Student: The target is a plasmid stabilization protein from Betaproteobacteria: MSQQLCRVEYALDAREDLIRLSMFHQDNLELANHILFVISDGIDLLKKHPLVGRQLPNGLRELVISHGSTGYLARYQYDELANLVLVLAIKHQREVDYH

The starting minibinder is: SEKEEKKAEIVKLLAEAEKKLKELARLLKEGKENPEKKDEYKDLVTRVFIDILLILHRVHKLLIEVGDFPEAQKIHKKYVMIFMKLVVQIAKQF

Structure prediction before any mutation:
């Protein structure tokens, strides 16, 4: 009955990405912390909508998180049997590669 | 009631955050005592640090939803302070 929501977990690399992306604003820690929230709130969409991200090869998905005129991308997988979203990597949309 | 359920969740989340803060302090101390395992402790600390921030962010949102704005502001200030202090400490130690 309480299983409408997926669990969302962050892999170690995604946790490091959160720190890296927030610290782009290291001279303004309020903004740095706010960016962490922007990303985590965007990822929280996956709790209700784990299939919203566009499909990628190898069973992966990519979520777009918009913030003003820019955005972030989150690469994740959804394990339907476990009802678990695992966030694998996060990047700014203008970065070449994840990590 | 829904408000009462959210208040119960806040209590539970604050208890979990407190437990994780103690675990983080232990891991930081153990990391200093075991420099040969530096990378392993960095990984553990990073996991727990992000957990704490996510938990406190959830608490902040719940406090806003139940209308406890003074406490919501206190929690927001707390996780900004935790973020600032620990990012510097983690960078220095690891």
């Amino acid at each position: 009955m309480s299983q409408q929501l997926c669990r969302v977990e962050y892999a170690l690399d995604a946790r490091e990405d959160l720190i890296r992306l927030s610290m782009f604003h290291q001279d303004n820690l309020e903004l740095a912390n706010h960016i962490l929230f922007v990303i985590s709130d965007g990822i929280d969409l996956l709790k209700k909508h784990p299939l919203v991200g566009r499909q990628l090869p190898n069973g992966l998905r990519e979520l777009v998180i918009s913030h003003g005129s820019t955005g972030y991308l989150a690469r994740y997988q959804y394990d339907e049997l476990a009802n678990l979203v695992l966030v694998l990597a996060i990047k700014h949309q203008r970065e070449v590669d994840y990590h | 009631s829904e408000k009462e359920e959210k208040k119960a969740e806040i209590v539970k989340l604050l208890a979990e955050a407190e437990k994780k803060l103690k675990e983080l302090a232990r891991l930081l101390k153990e990391g200093k005592e075991n420099p040969e395992k530096k990378d392993e402790y960095k990984d553990l600390v990073t996991r727990v640090f992000i957990d704490i921030l996510l938990i406190l962010h959830r608490v902040h949102k719940l406090l806003i939803e139940v209308g406890d704005f003074p406490e919501a502001q206190k929690i927001h200030k707390k996780y900004v302070m935790i973020f600032m202090k620990l990012v510097v400490q983690i960078a220095k130690q690891f």

Tutor: All structures and effects here are computed, with each outcome resting on how a model rates the interface rather than on a measurement.

Student: The first step is L54I/K61Q. Binder L54 rests against target Y10, and K61 forms salt bridges with target D41 and D44. What happens?

Tutor: Predicted affinity falls sharply, and the model cannot place the binder reliably. Glutamine gives up the positive charge and isoleucine branches closer to the backbone; either could be responsible.

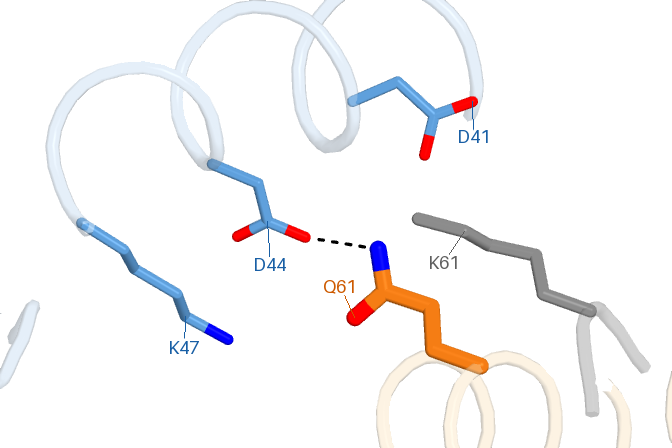
K61Q near target D41, D44 and K47, with the old side chain gray, the new one orange and target residues blue. Here and below, any dashes link polar atoms that lie close in one sampled model; some don't hold up in repeat predictions, and the text doesn't count them.

Student: What about L53M/Y79F? L53, on helix 2, only grazes target L36, while Y79, on helix 3, lies against target N33 and F37.

Tutor: Predicted affinity is about the same, so the parent sequence stays. M53 reaches L36, while F79 keeps F37 but loses N33. The tyrosine hydroxyl seems dispensable, unless the two mutations offset each other.

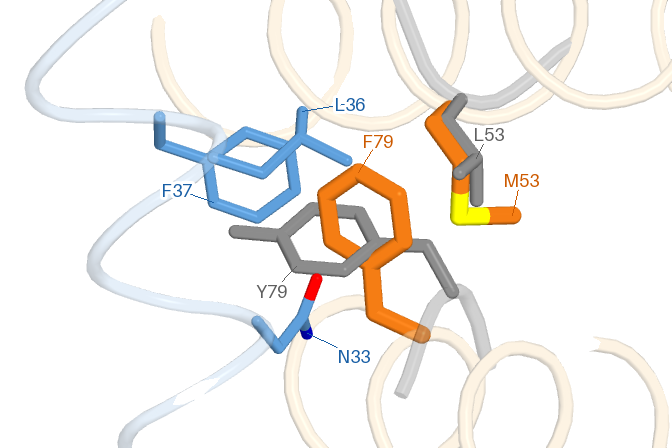
Y79F and L53M with target N33, L36 and F37.

Student: And D43K/D51K? D43 touches target L12 and sits near the similarly charged E16, and D51 pairs with target R15.

Tutor: This is expected to hurt badly, and no dependable binding arrangement emerges. Lysine at 51 would turn attraction to R15 into repulsion, which may outweigh any benefit near E16.

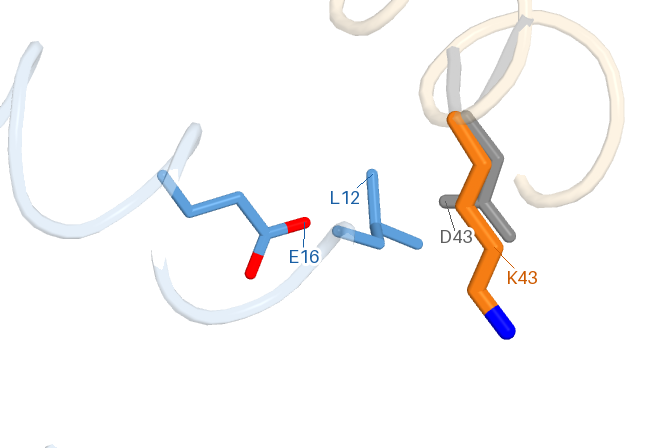
D43K, laid onto the earlier design's pose, with target L12 and E16.

Student: Suppose those same aspartates, by target L12 and R15, become D43S/D51E.

Tutor: Predicted affinity is again much lower, with the binder's placement uncertain. Keeping a negative charge at 51 is not enough: glutamate may be too long, or the aspartate at 43 may matter.

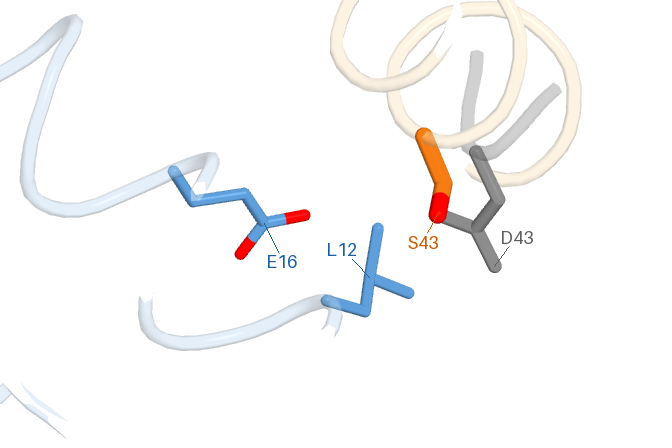
D43S with target L12 and E16.

Student: How does V48I/F49Y fare? V48 hardly reaches target R15, and F49 leans on target I19.

Tutor: Predicted affinity drops steeply, leaving no trustworthy pose. A hydroxyl may be unwelcome beside the nonpolar I19, though the larger residue at 48 could also interfere.

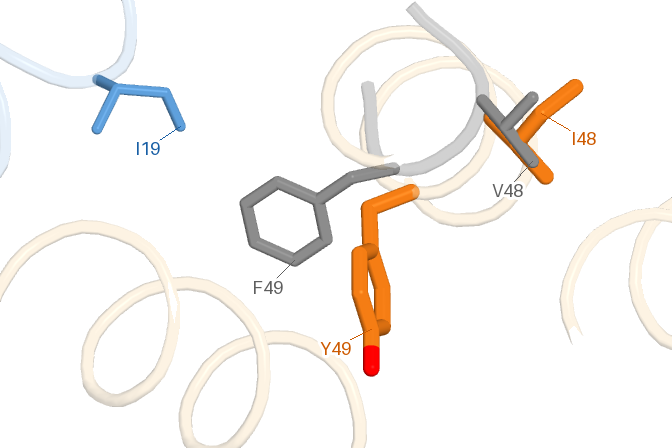
F49Y and V48I with target I19.

Student: Next is R58E/Y79S. R58 has no lasting contact with the target, and Y79 lies against target N33 and F37.

Tutor: Predicted affinity rises greatly, and this becomes the parent sequence. Yet S79 only brushes those two residues, and E58 sits near the negative target D44. The contacts don't explain the gain. Removing the ring might let the helices settle better, but neither mutation is tested alone.

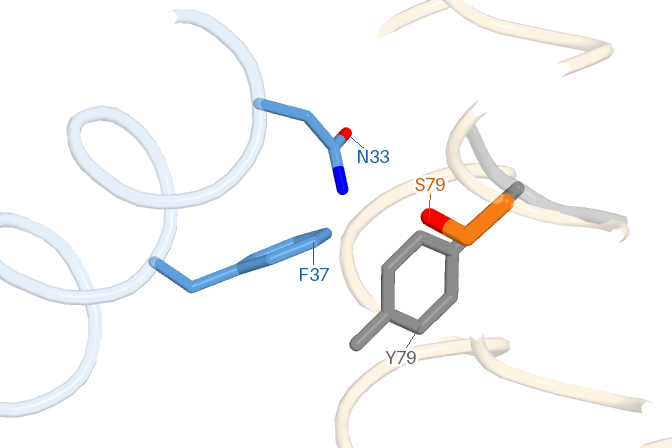
Y79S with target N33 and F37.

Student: From that parent, what does T46L/V87F do? T46 touches target L12, and V87 touches target M23.

Tutor: It is expected to hurt a great deal. L46 meets I19 instead, and F87 stays on M23, while binder F49 loses I19 and F83 loses target S22. The bulkier side chains may displace their neighbours.

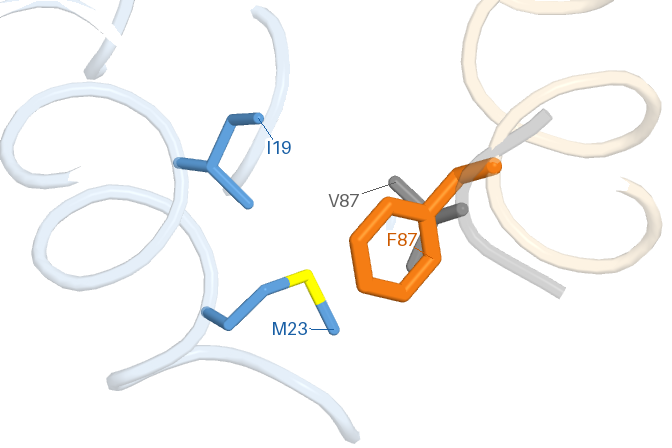
V87F with target I19 and M23.

Student: And F83M alone? F83, on helix 3, contacts target S22, M23, A32, N33 and L36.

Tutor: Predicted affinity is lower. Methionine keeps only A32 and L36 of those five, and contacts shift along helix 2. The broad ring probably fills this patch better than a slender chain.

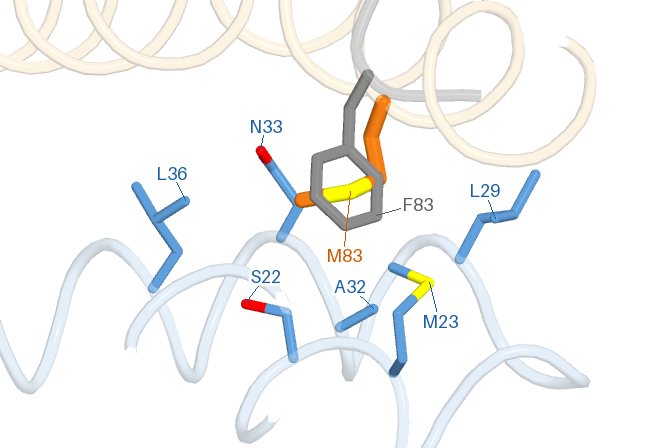
F83M with target S22, M23, L29, A32, N33 and L36.

Student: What of D51E/M84Y? D51 has its salt bridge to target R15, and M84 rests on target L29.

Tutor: Predicted affinity falls a long way. Y84 still meets L29, but E51 scarcely reaches R15, and binder T46 and F49 lose L12 and I19. Both variants containing D51E fare poorly, suggesting that length matters at 51, although each carries a second mutation.

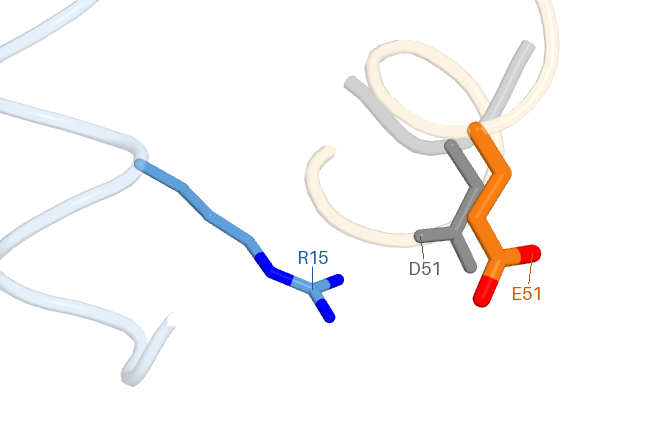
D51E with target R15.

Student: Then I50F/L54W. I50 sits against target R15 and I19, and L54 against target Y10.

Tutor: Predicted affinity is lower. F50 adds L18 and L36, and W54 adds L18, L36, F37 and S40. Binder K42 and D43 gain salt bridges to E16 and R15, while D43 and T46 leave L12. The rings may force a poorer overall fit despite touching more.

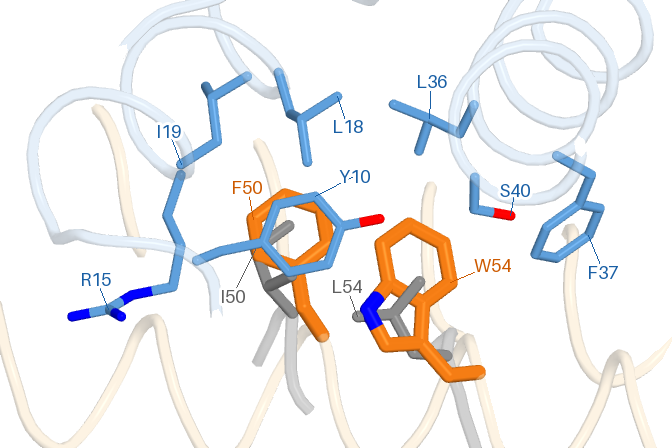
I50F and L54W with target Y10, R15, L18, I19, L36, F37 and S40.

Student: What if K61, which bridges to target D41 and D44, is mutated alone as K61H?

Tutor: Predicted affinity holds roughly steady, and the parent is kept. Histidine replaces both salt bridges with a hydrogen bond to D41, and helix 3 loses some contacts. A full positive charge therefore seems optional here.

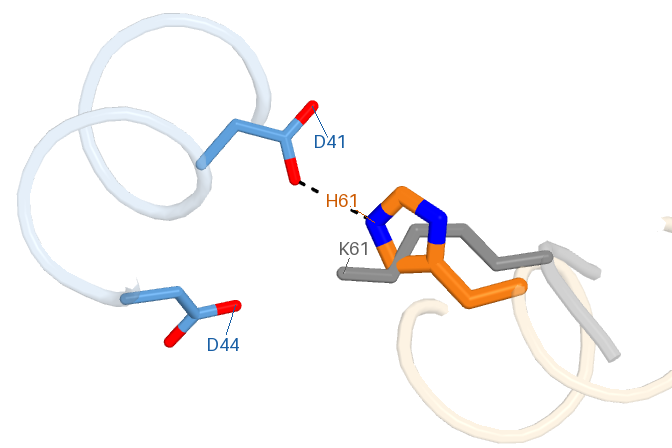
K61H with target D41 and D44.

Student: And L54V, at the leucine that touches target Y10?

Tutor: Predicted affinity plunges, and the model finds no convincing pose. This single mutation shows that the position matters in this parent. Isoleucine and tryptophan also appear in poorer variants, so leucine's particular reach and shape probably suit it.

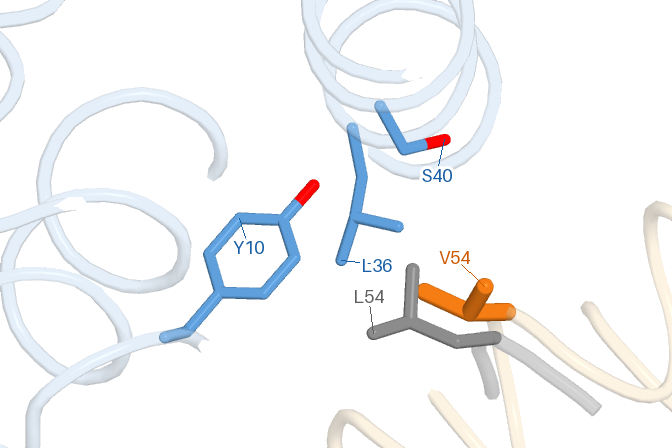
L54V with target Y10, L36 and S40.

Student: How about I50H/V80N? I50 contacts target R15 and I19, and V80 contacts target E30 and N33.

Tutor: The pair is expected to hurt severely. H50 hydrogen-bonds to R15 and meets Y10 and L18, but leaves I19. N80 hydrogen-bonds to N33, and binder F83 loses L36. The new polar bonds probably fail to repay the lost nonpolar packing.

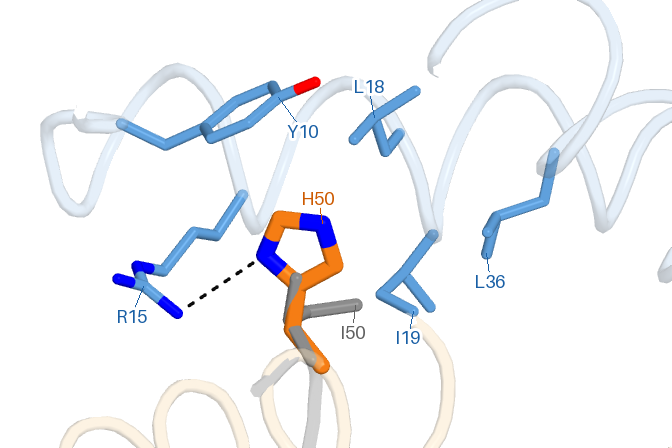
I50H with target Y10, R15, L18, I19 and L36.

Student: What does D43N do? The aspartate touches target L12 and is close to the negative E16.

Tutor: Predicted affinity falls. Asparagine keeps L12 and removes the apparent repulsion, so these contacts offer no explanation. The negative charge may be useful with target R15 nearby, which would also fit the poor variants carrying lysine or serine here.

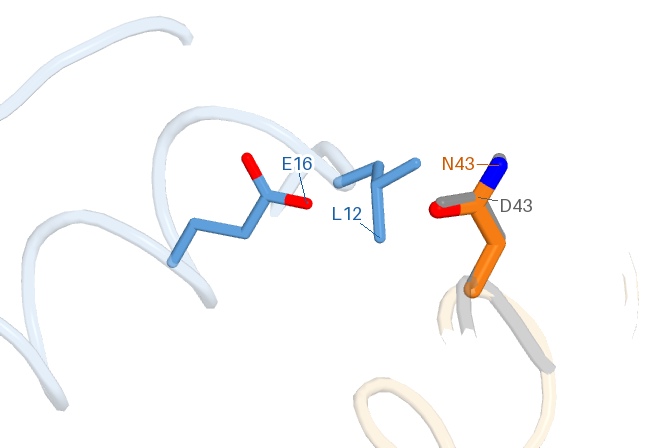
D43N with target L12 and E16.

Student: Now K12R/L44K. Neither binder K12, on helix 1, nor L44, on helix 2, holds a steady contact with the target.

Tutor: Predicted affinity is much higher, giving a new parent sequence. Neither new residue makes steady contact either, but the pose shifts. Binder K42 now touches target L12 and pairs with E16, while D43 leaves L12 and pairs with R15. The effect looks indirect and cannot be assigned to one mutation. Those salt bridges also appear with I50F/L54W, so they are probably only part of the reason.

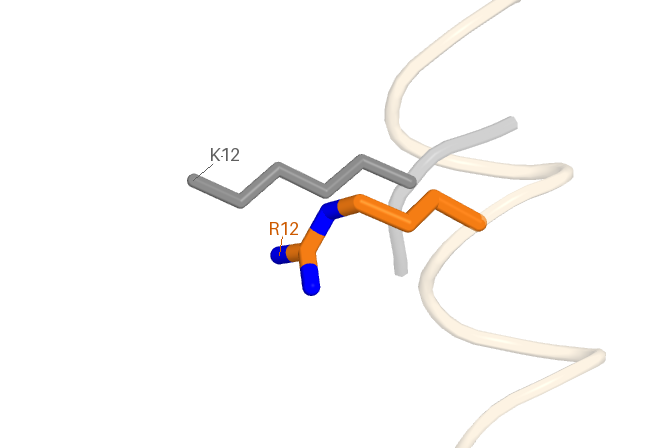
K12R, with the old binder laid onto the new pose and no target residue close enough to draw.

Student: On that parent, what about H57R? H57, on helix 2, lies against target F37, S40, D41 and D44.

Tutor: It is expected to help, and is carried forward. Arginine still touches F37, S40 and D41, hydrogen-bonds to the side chain and backbone of S40, and forms a salt bridge with D44. Binder K61 moves from D44 to D41. A long, positive side chain with several hydrogen-bond donors appears well matched to this acidic patch.

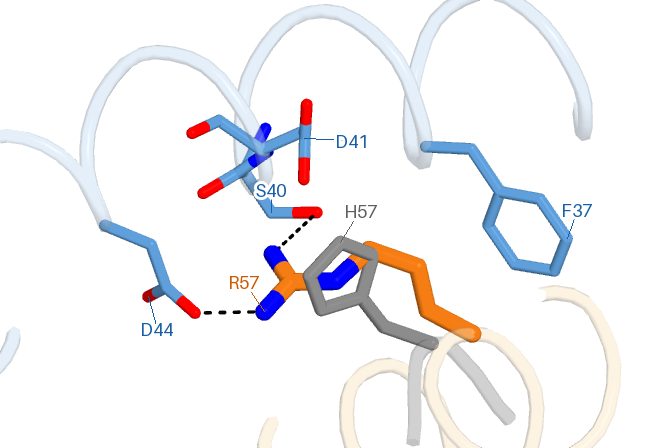
H57R with target F37, S40, D41 and D44.

Student: And L56P, where the leucine rests on target F37?

Tutor: Predicted affinity goes down. Proline still touches F37, but binder F49 loses L36, L53 loses F37 and V80 loses N33. Proline lacks the backbone hydrogen that a helix uses for bonding, so it probably distorts helix 2.

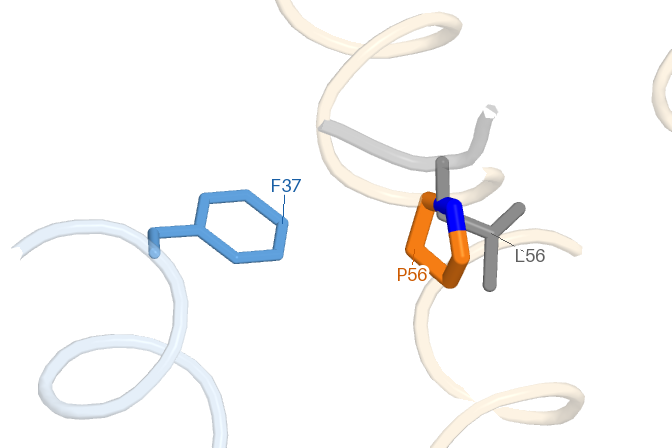
L56P with target F37.

Student: Which design comes out best overall?

Tutor: The one carrying K12R/L44K/H57R/R58E/Y79S, with a confidently modelled interface and much higher predicted affinity than the start: SEKEEKKAEIVRLLAEAEKKLKELARLLKEGKENPEKKDEYKDKVTRVFIDILLILREVHKLLIEVGDFPEAQKIHKKSVMIFMKLVVQIAKQF

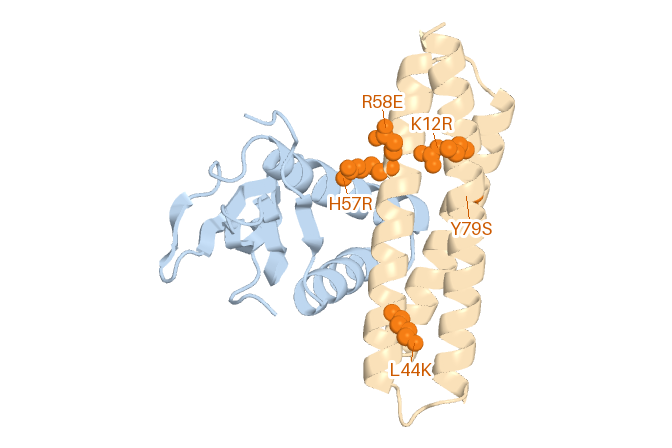
The final complex, with the target pale blue, the binder pale orange and side chains that differ from the start as orange spheres.

Student: So what does this target want from a binder?

Tutor: The predictions favor a nonpolar middle flanked by complementary charges. On helix 2, F49, I50, L53 and L56 together cover target Y10, L18, I19, L36 and F37. On helix 3, V80, M81, M84, V87, V88 and A91 cover target I19, M23, L29, A32, N33 and L36.

At one end, the favored pairs are binder K42 with target E16 and binder D43 with target R15, which T46 also hydrogen-bonds. At the other, arginine at 57 suits target S40 and D44, while lysine at 61 meets D41, a place where histidine is tolerated in an earlier parent.

Binder D51, L54 and F83 are not among the main contacts of the final pose, but variants replacing them have lower predicted affinity in earlier parents, so keeping them is the cautious choice. Position 79 needs no ring, and positions away from the interface can matter.

The predictions argue against removing the negative charge at 43, shortening 54 or putting proline at 56. With less certainty, since these mutations come in pairs, they also disfavor polar groups at 49, 50 and 80, and extra bulk at 46, 50, 54, 84 and 87.